The target is a (2Fe-2S) ferredoxin domain-containing protein from Cyanophyceae, possibly a single domain of a larger chain. Its site is a surface of strands and adjoining loops, approached by a 113-residue nanobody. All structures and binding outcomes here are predictions from modelled complexes, not measurements.

Target sequence: MVSSQLPAGRVVLICQNTACRKAGAAAVATAFEATLQAAAIPEVTLQRCRCLGQCGNGPMVLVLPEQIWYHRVAVDQVVAIVESHLQHGVPVQAWLYRKFHPASGHRSRNR

Starting binder: QVQLQESGGGLVQPGGSLRLSCAASGTIVSENVMGWYRQAPGKERELVASILTNGMKVYAESVEGRFTISRDNVKNTLYLQMNSLKPEDTAMYYCRDYDRRSWGQGTQVTVSS

Modelled complex:
């Protein structure tokens, strides 16, 4: 194995636990697969995973290594996440899971 | 220079256990997203488990509670405890440091009887 040739890209994790599947996670995973293939982004892989511990907030999507969490992801959000975050490196701020990505509202930057 | 050295693989009967180790140098395992991957002959490399910087653990569905990822921050070492091993777990297992874009050279796990 030549380690210098190994993929070094991002991994998109999508929870397929029962609660997330009832919220539509299977369809979301399918949409990510199709969108990533169409965009031909060679350094991004999709992986289905077990529960991420965030029951009731699904479908949950986690992007590694940035550790960016999206919650309640719907199929119609997938294209924007792929294009903005995965293709251009800009997470979609409005859809972040604020439990792990607090808004700056606790800081009064405009004083 | 990041170096990741896996060990602990071997031949084991179905139902057995192994613990894999990944000794790291040139990087600090507690500061990065770390993971274990595996690759069986003729298949793509797939995620087995990851551990986030805050200690949260992620597992592939295929390991179904049989594997546990952990780290020892004093020894700067990542572990994978593998229980209830099945023939389909046979693969080369790799340690990954996501942030440093680094992989180990792998350790072979063979489950057969």
């Amino acid at each position: 194995m030549v380690s210098s040739q190994l993929p070094a890209g991002r991994v998109v994790l999508i929870c397929q636990n029962t609660a997330c599947r009832k919220a539509g996670a299977a369809a979301v995973a399918t949409a990510f697969e199709a969108t990533l293939q169409a965009a031909a982004i060679p350094e991004v892989t999709l992986q289905r995973c077990r529960c991420l511990g965030q029951c009731g907030n699904g479908p949950m999507v986690l992007v590694l290594p940035e550790q960016i969490w999206y919650h309640r992801v719907a199929v119609d959000q997938v294209v924007a996440i792929v294009e903005s975050h995965l293709q251009h490196g800009v997470p979609v701020q409005a859809w972040l899971y604020r439990k792990f990505h607090p808004a700056s509202g606790h800081r009064s930057r405009n004083r | 220079q990041v170096q990741l050295q896996e060990s602990g693989g071997g031949l084991v009967q179905p139902g057995g256990s192994l613990r894999l180790s990944c000794a790291a140098s040139g990087t600090i395992v507690s500061e990065n997203v770390m993971g274990w991957y595996r690759q069986a002959p003729g298949k793509e490399r797939e995620l087995v488990a990851s551990i986030l910087t805050n200690g949260m653990k992620v597992y592939a569905e295929s390991v179904e509670g049989r594997f546990t990822i952990s780290r020892d921050n004093v020894k700067n070492t990542l572990y994978l405890q593998m229980n209830s091993l099945k023939p389909e777990d046979t693969a080369m297992y790799y340690c990954r440091d996501y942030d440093r874009r680094s992989w180990g050279q792998g350790t072979q796990v063979t489950v057969s009887s």

Numbering is sequential along each chain, not by an antibody scheme. The site places nonpolar target residues V11, L13, L52, L62, L64 and P65 alongside polar Q47, R50 and Q67. Each variant is made from, and compared with, the best design so far, called the template.

Variant 1 substitutes S to Q at position 50 in CDR2, where the serine grazes target L64. The predicted verdict is greatly reduced binding. No reliable pose emerges, suggesting that this spot lacks room for a longer polar side chain.

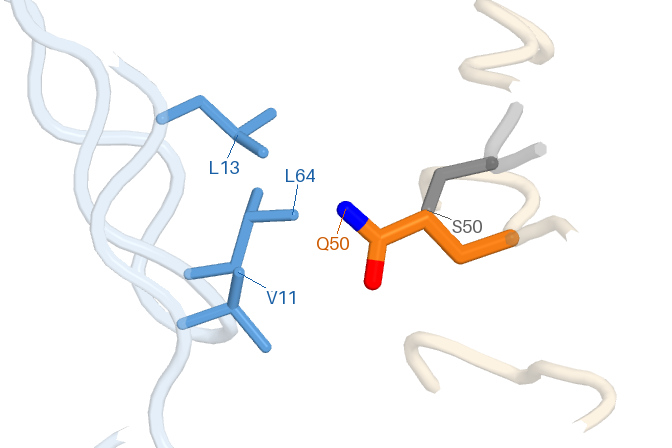
S to Q at position 50 near target V11, L13 and L64, with the old side chain gray, the new one orange and target residues blue. Here and below, any dashes link polar atoms that lie close in one sampled model; the text goes by what most predictions agree on, which may be fewer bonds.

Variant 2 combines S to R at position 50 with Y to M at position 98 in CDR3. The serine skims target L64, while the tyrosine rests against target V11, L64 and P65. In simulations, this variant is predicted to bind far less favorably than the template. Its placement is uncertain. Crowding at position 50 would fit the glutamine result, but methionine may also contribute.

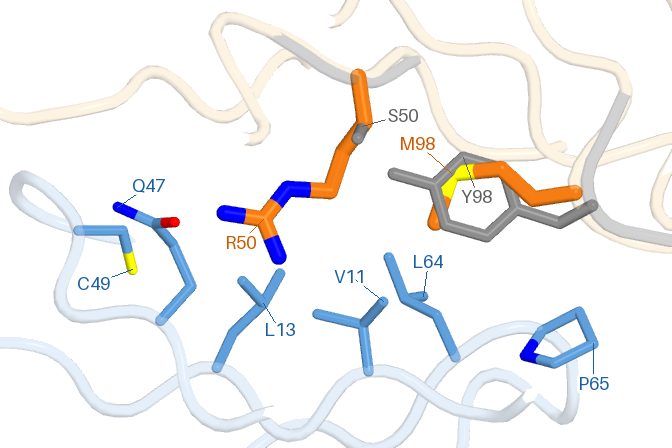
S to R at position 50 and Y to M at position 98, laid onto the template's pose near target V11, L13, L64 and P65.

Variant 3 substitutes V to I at position 58 in CDR2, where valine contacts target L13, C49 and L52. Carrying isoleucine, the binder is expected to attach more firmly, and it becomes the template. Isoleucine keeps the same partners, and its extra carbon probably fills this nonpolar patch more completely. Elsewhere, binder Y37 gains a hydrogen bond to target Q47, which binder L47 leaves, and binder W103 meets target P7.

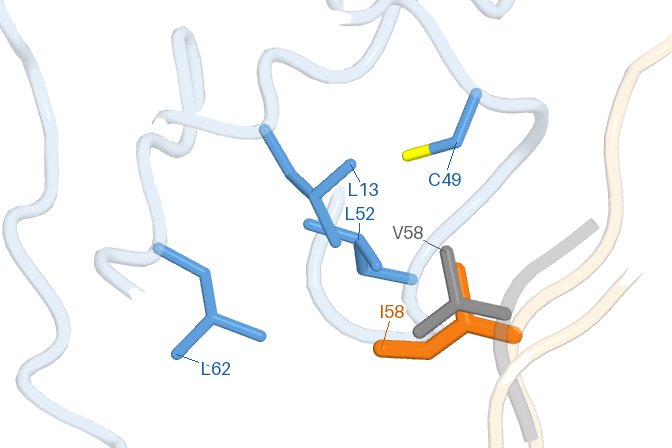
V to I at position 58 near target L13, C49, L52 and L62.

Variant 4 pairs Y to F at position 98 with R to L at position 101, both in CDR3. The tyrosine covers target V11, L64 and P65, while the arginine contacts target A8 and forms a salt bridge with target E43. The computed verdict is essentially unchanged binding, so the template stays. Phenylalanine preserves the ring's contacts, while leucine only brushes target A8 and G9. Neither the hydroxyl nor the salt bridge appears essential, although opposing effects could cancel.

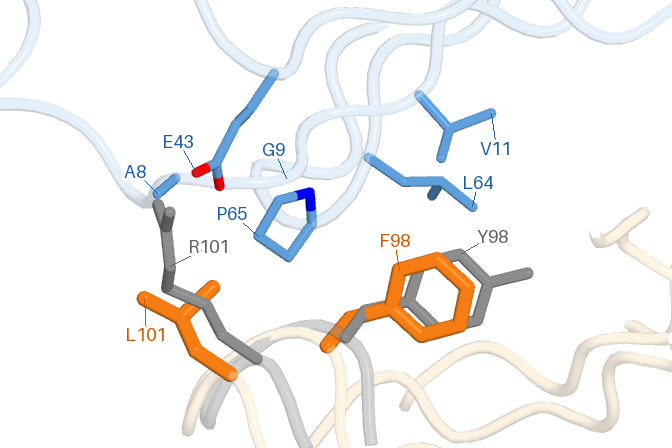
Y to F at position 98 and R to L at position 101 near target A8, V11, E43, L64 and P65.

Variant 5 substitutes Y to V at position 98, removing the ring that lies on target V11, L64 and P65. In the modelled complex, this variant binds much less favorably than the template. It has no dependable pose, perhaps because short, beta-branched valine cannot reach across the patch.

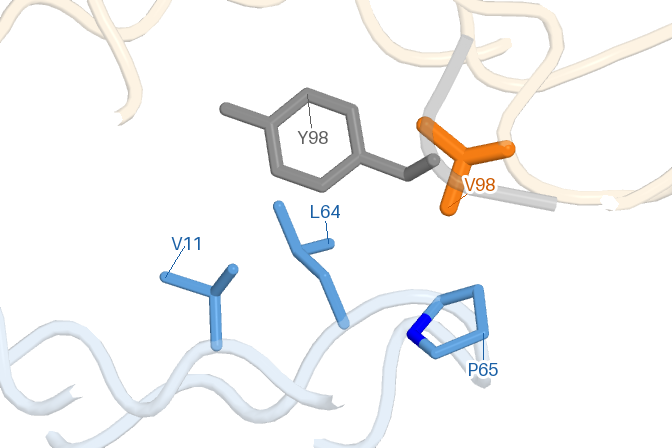
Y to V at position 98 near target V11, L64 and P65.

Variant 6 substitutes L to I at position 52 in CDR2, where leucine leans on target L62. With this substitution, the binder is predicted to attach less firmly. Isoleucine loses that contact and only skims target L64, Q67 and W69. The two side chains are isomers, so the likely cause is shape, with branching near the backbone fitting poorly.

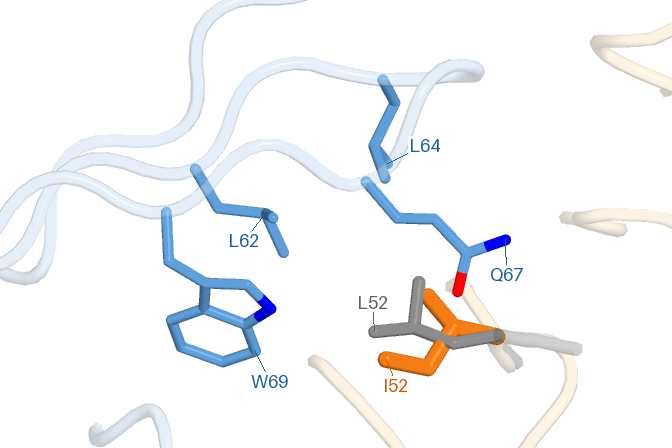
L to I at position 52 near target L62, L64, Q67 and W69.

Variant 7 combines D to E at position 99 with R to K at position 101. In CDR3, the aspartate grazes target P65, and the arginine engages target A8 and E43. The predicted verdict is sharply reduced binding. Glutamate still grazes P65, and lysine keeps the salt bridge to E43 but not the packing against A8. Binder W103 also loses a hydrogen bond to the backbone of target P7. These modest differences do not readily explain so large a loss.

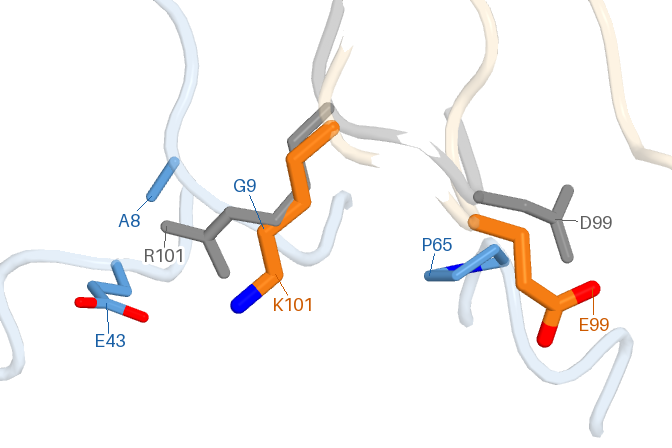
D to E at position 99 and R to K at position 101 near target A8, G9, E43 and P65.

Variant 8 substitutes R to V at position 96 in CDR3, where arginine hydrogen-bonds to the backbone of target G9. In simulations, this variant is predicted to bind less favorably than the template. Valine makes only glancing contact with target P7, and binder L52 slips off target L62. Losing arginine's reach and hydrogen-bond donors is a plausible cause.

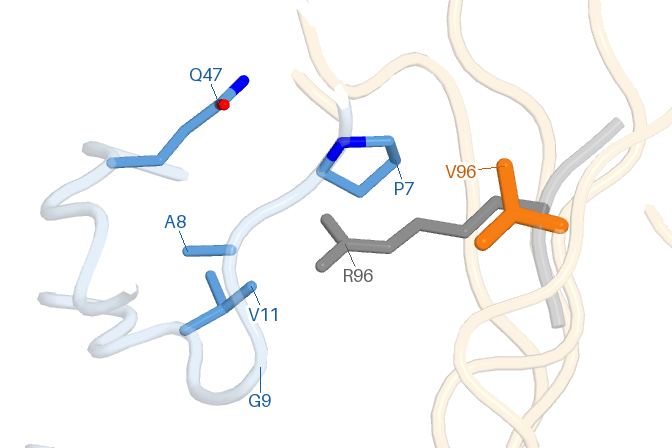
R to V at position 96 near target P7, A8 and G9.

Variant 9 substitutes Y to K at position 98, where the tyrosine meets target V11, L64 and P65. Carrying lysine, the binder is expected to attach far less firmly. The pose shifts, lysine scarcely reaches P65, and binder V33 loses target L64. A charged group probably suits this nonpolar surface poorly, since nothing there repays the cost of shedding its water.

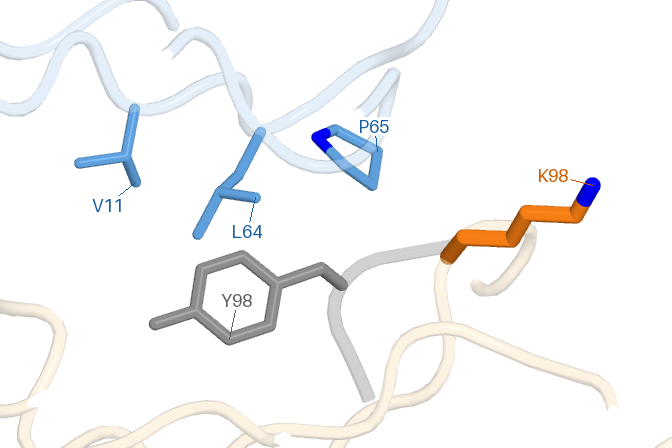
Y to K at position 98 near target V11, L64 and P65.

Variant 10 substitutes Y to L at position 98, again replacing the ring over target V11, L64 and P65. The computed verdict is improved binding, and this variant becomes the template. Leucine retains L64 and P65 but gives up V11. Binder L47 replaces Y37 as hydrogen-bond partner to target Q47, and binder L52 moves from target L62 to L64. Leucine may offer more reach than valine without a ring's bulk or lysine's charge, although the contacts alone do not establish why it is favored.

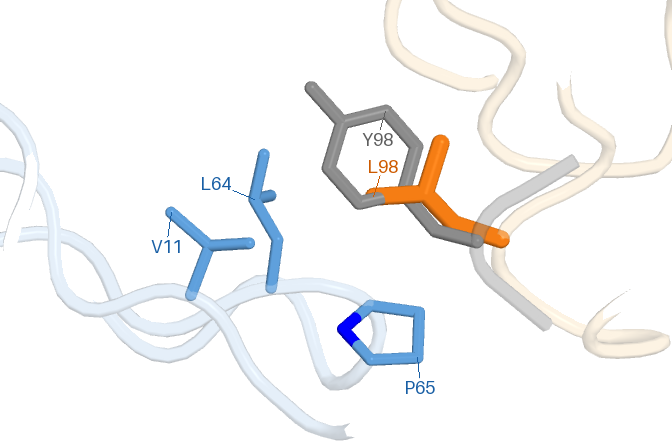
Y to L at position 98 near target V11, L64 and P65.

Variant 11 pairs E to L at position 31 in CDR1 with Y to H at position 59 in CDR2. The glutamate has no persistent target contact, while the tyrosine's backbone hydrogen-bonds to that of target R50. As modelled, the variant binds far less favorably than the template. Leucine remains unengaged, and histidine loses the backbone bond, merely brushing target C49 and R50. That loss may matter, but neither substitution is tested alone.

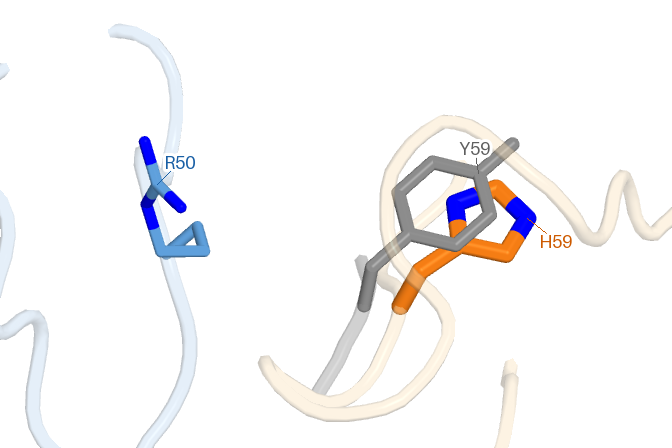
Y to H at position 59 near target R50.

Variant 12 substitutes Y to R at position 59, whose backbone pairs with that of target R50. Carrying arginine, the binder is predicted to attach about as firmly, and the template is retained. The backbone bond survives, suggesting that it needs no aromatic side chain and tolerates even a positive one.

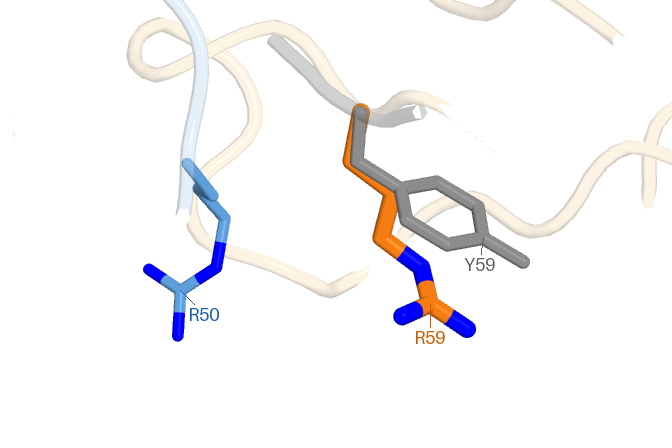
Y to R at position 59 near target R50.

Variant 13 substitutes E to Q at position 31, where glutamate has no lasting partner on the target. The predicted verdict is roughly unchanged binding, leaving the template in place. Glutamine finds no partner either, so the charge here seems to matter little.

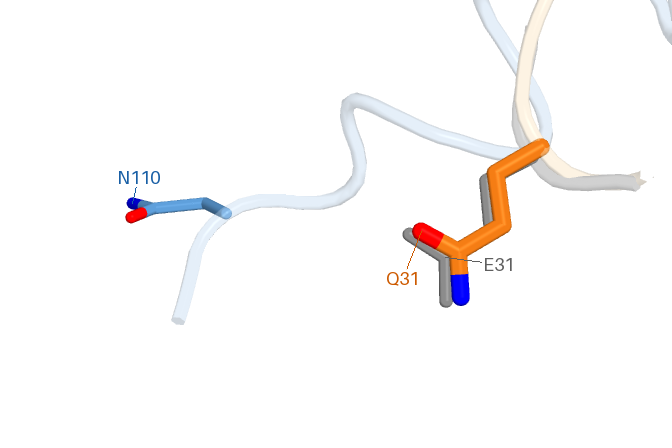
E to Q at position 31, shown with target N110.

Variant 14 combines V to T at position 33 in CDR1 with I to L at position 58. The valine sits against target L64, P65 and Q67, and the isoleucine against target L13, C49 and L52. In simulations, this variant is predicted to bind much less favorably than the template. It cannot be placed reliably. A hydroxyl on one largely nonpolar patch, altered branching on the other, or both could be responsible.

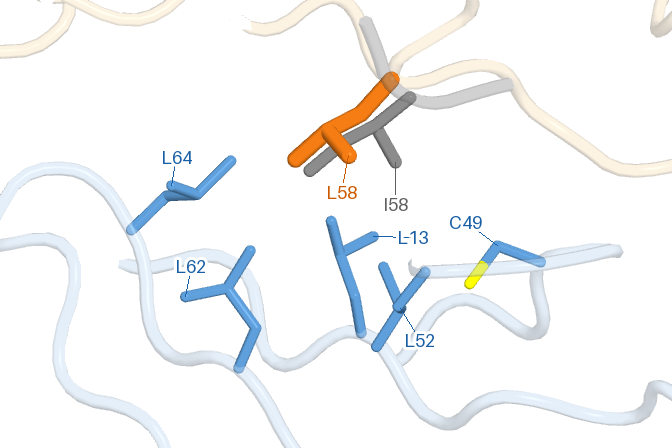
I to L at position 58 near target L13, C49 and L52.

Variant 15 substitutes D to Y at position 99, where aspartate lightly touches target P65. With tyrosine, the binder is expected to attach with about equal firmness, so the template stands. The ring lies against target P7 and P65, but binder V33 loses target L64, which may offset the added packing.

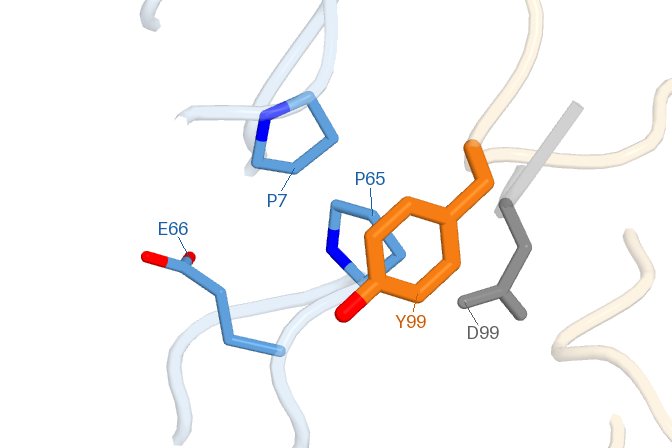
D to Y at position 99 near target P7, P65 and E66.

Variant 16 pairs I to Y at position 58 with L to S at position 98. The isoleucine contacts target L13, C49 and L52, and the leucine contacts target L64 and P65. The computed verdict is greatly reduced binding. No convincing pose is found. Tyrosine may overfill the first patch and serine may leave the second uncovered, but their effects cannot be separated.

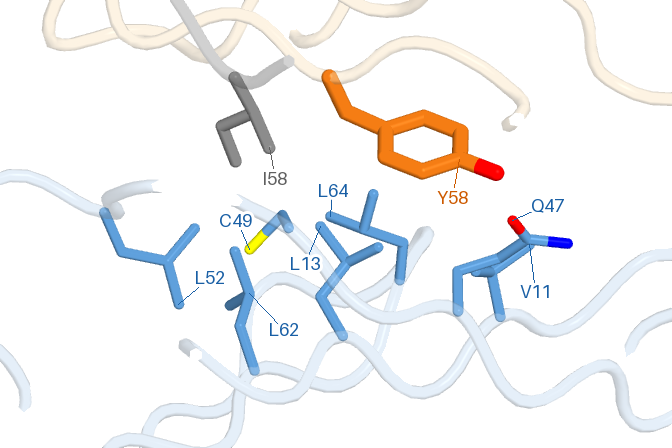
I to Y at position 58 near target L13, C49, L52 and L62.

Variant 17 combines S to A at position 50 with Y to D at position 59. The serine grazes target L64, and the tyrosine shares a backbone hydrogen bond with target R50. In the modelled complex, this variant binds more favorably than the template and replaces it. Alanine still just touches L64, while aspartate keeps the backbone bond and adds packing and a salt bridge with R50. Binder A60 also gains contact with target Q47. Charge pairing is a plausible explanation, though alanine may contribute by removing a hydroxyl beside a nonpolar residue.

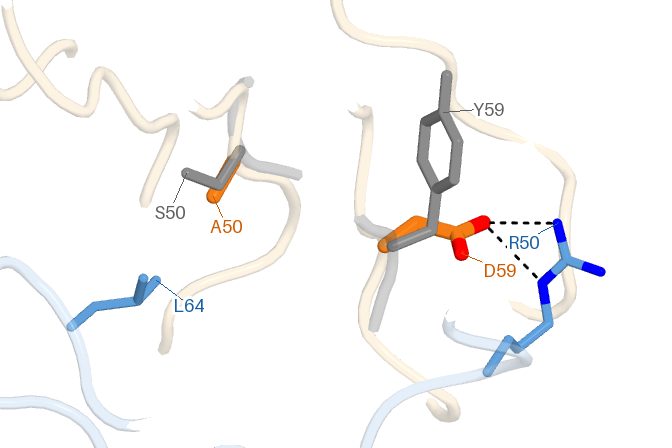
S to A at position 50 and Y to D at position 59 near target R50 and L64.

Variant 18 substitutes D to N at position 99, where aspartate skims target P65. Carrying asparagine, the binder is predicted to attach about as firmly, and the substitution is not kept. The same faint contact remains, suggesting that a negative charge is unnecessary here.

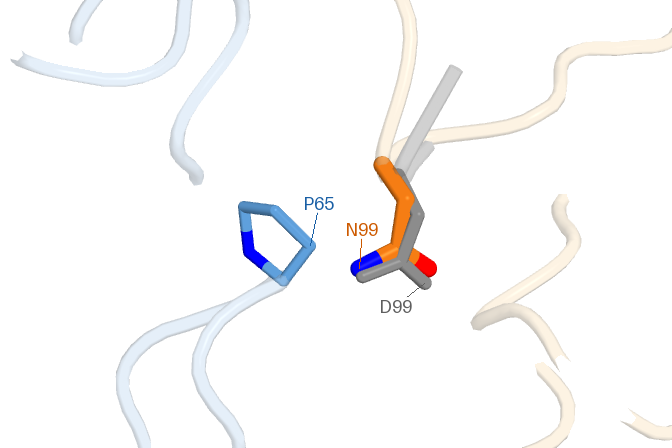
D to N at position 99 near target P65.

The best design overall is variant 17, which is predicted to bind far better than the starting binder and has a confidently modelled interface. It carries S to A at position 50, V to I at position 58, Y to D at position 59 and Y to L at position 98.

Final binder: QVQLQESGGGLVQPGGSLRLSCAASGTIVSENVMGWYRQAPGKERELVAAILTNGMKIDAESVEGRFTISRDNVKNTLYLQMNSLKPEDTAMYYCRDLDRRSWGQGTQVTVSS

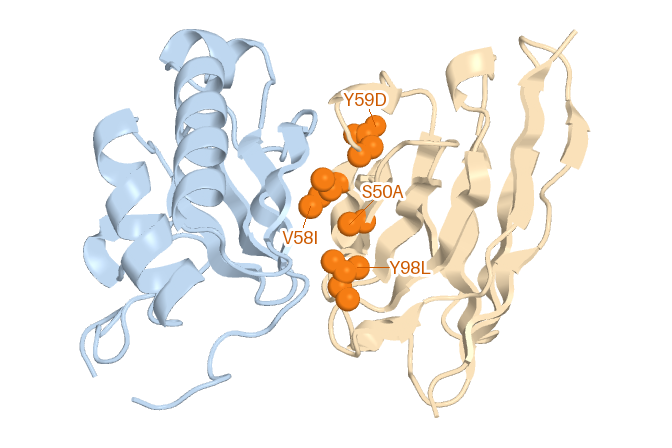
The whole final complex, with the target pale blue, the binder pale orange and side chains that differ from the start as orange spheres.

The predictions favor closely fitted aliphatic side chains on this target's nonpolar surface. Isoleucine at binder position 58 suits target L13, C49 and L52, and leucine at position 52 suits target L62 and L64. At position 98, leucine is preferred against target L64, with aromatic rings tolerated. Binder V33 contacts target L64, P65 and Q67, and binder M56 contacts target W69, although neither is varied alone.

Around this core, the models favor polar pairing. Position 59 does best with its backbone bond to target R50 intact, and the preferred combination puts aspartate there and a small alanine at position 50. Binder T53 hydrogen-bonds to target Q67, and binder E61 forms a salt bridge with target R21 and a backbone bond with target R48, though both are untested. Arginine is preferred to valine at position 96, even though its bond to target G9 is not among the final contacts.

The predictions argue against long polar side chains at position 50, isoleucine at position 52, and valine or lysine at position 98, while the substitutions tried at positions 31, 99 and 101 bring no gain. On this surface, side-chain length and branching appear to matter as well as hydrophobicity.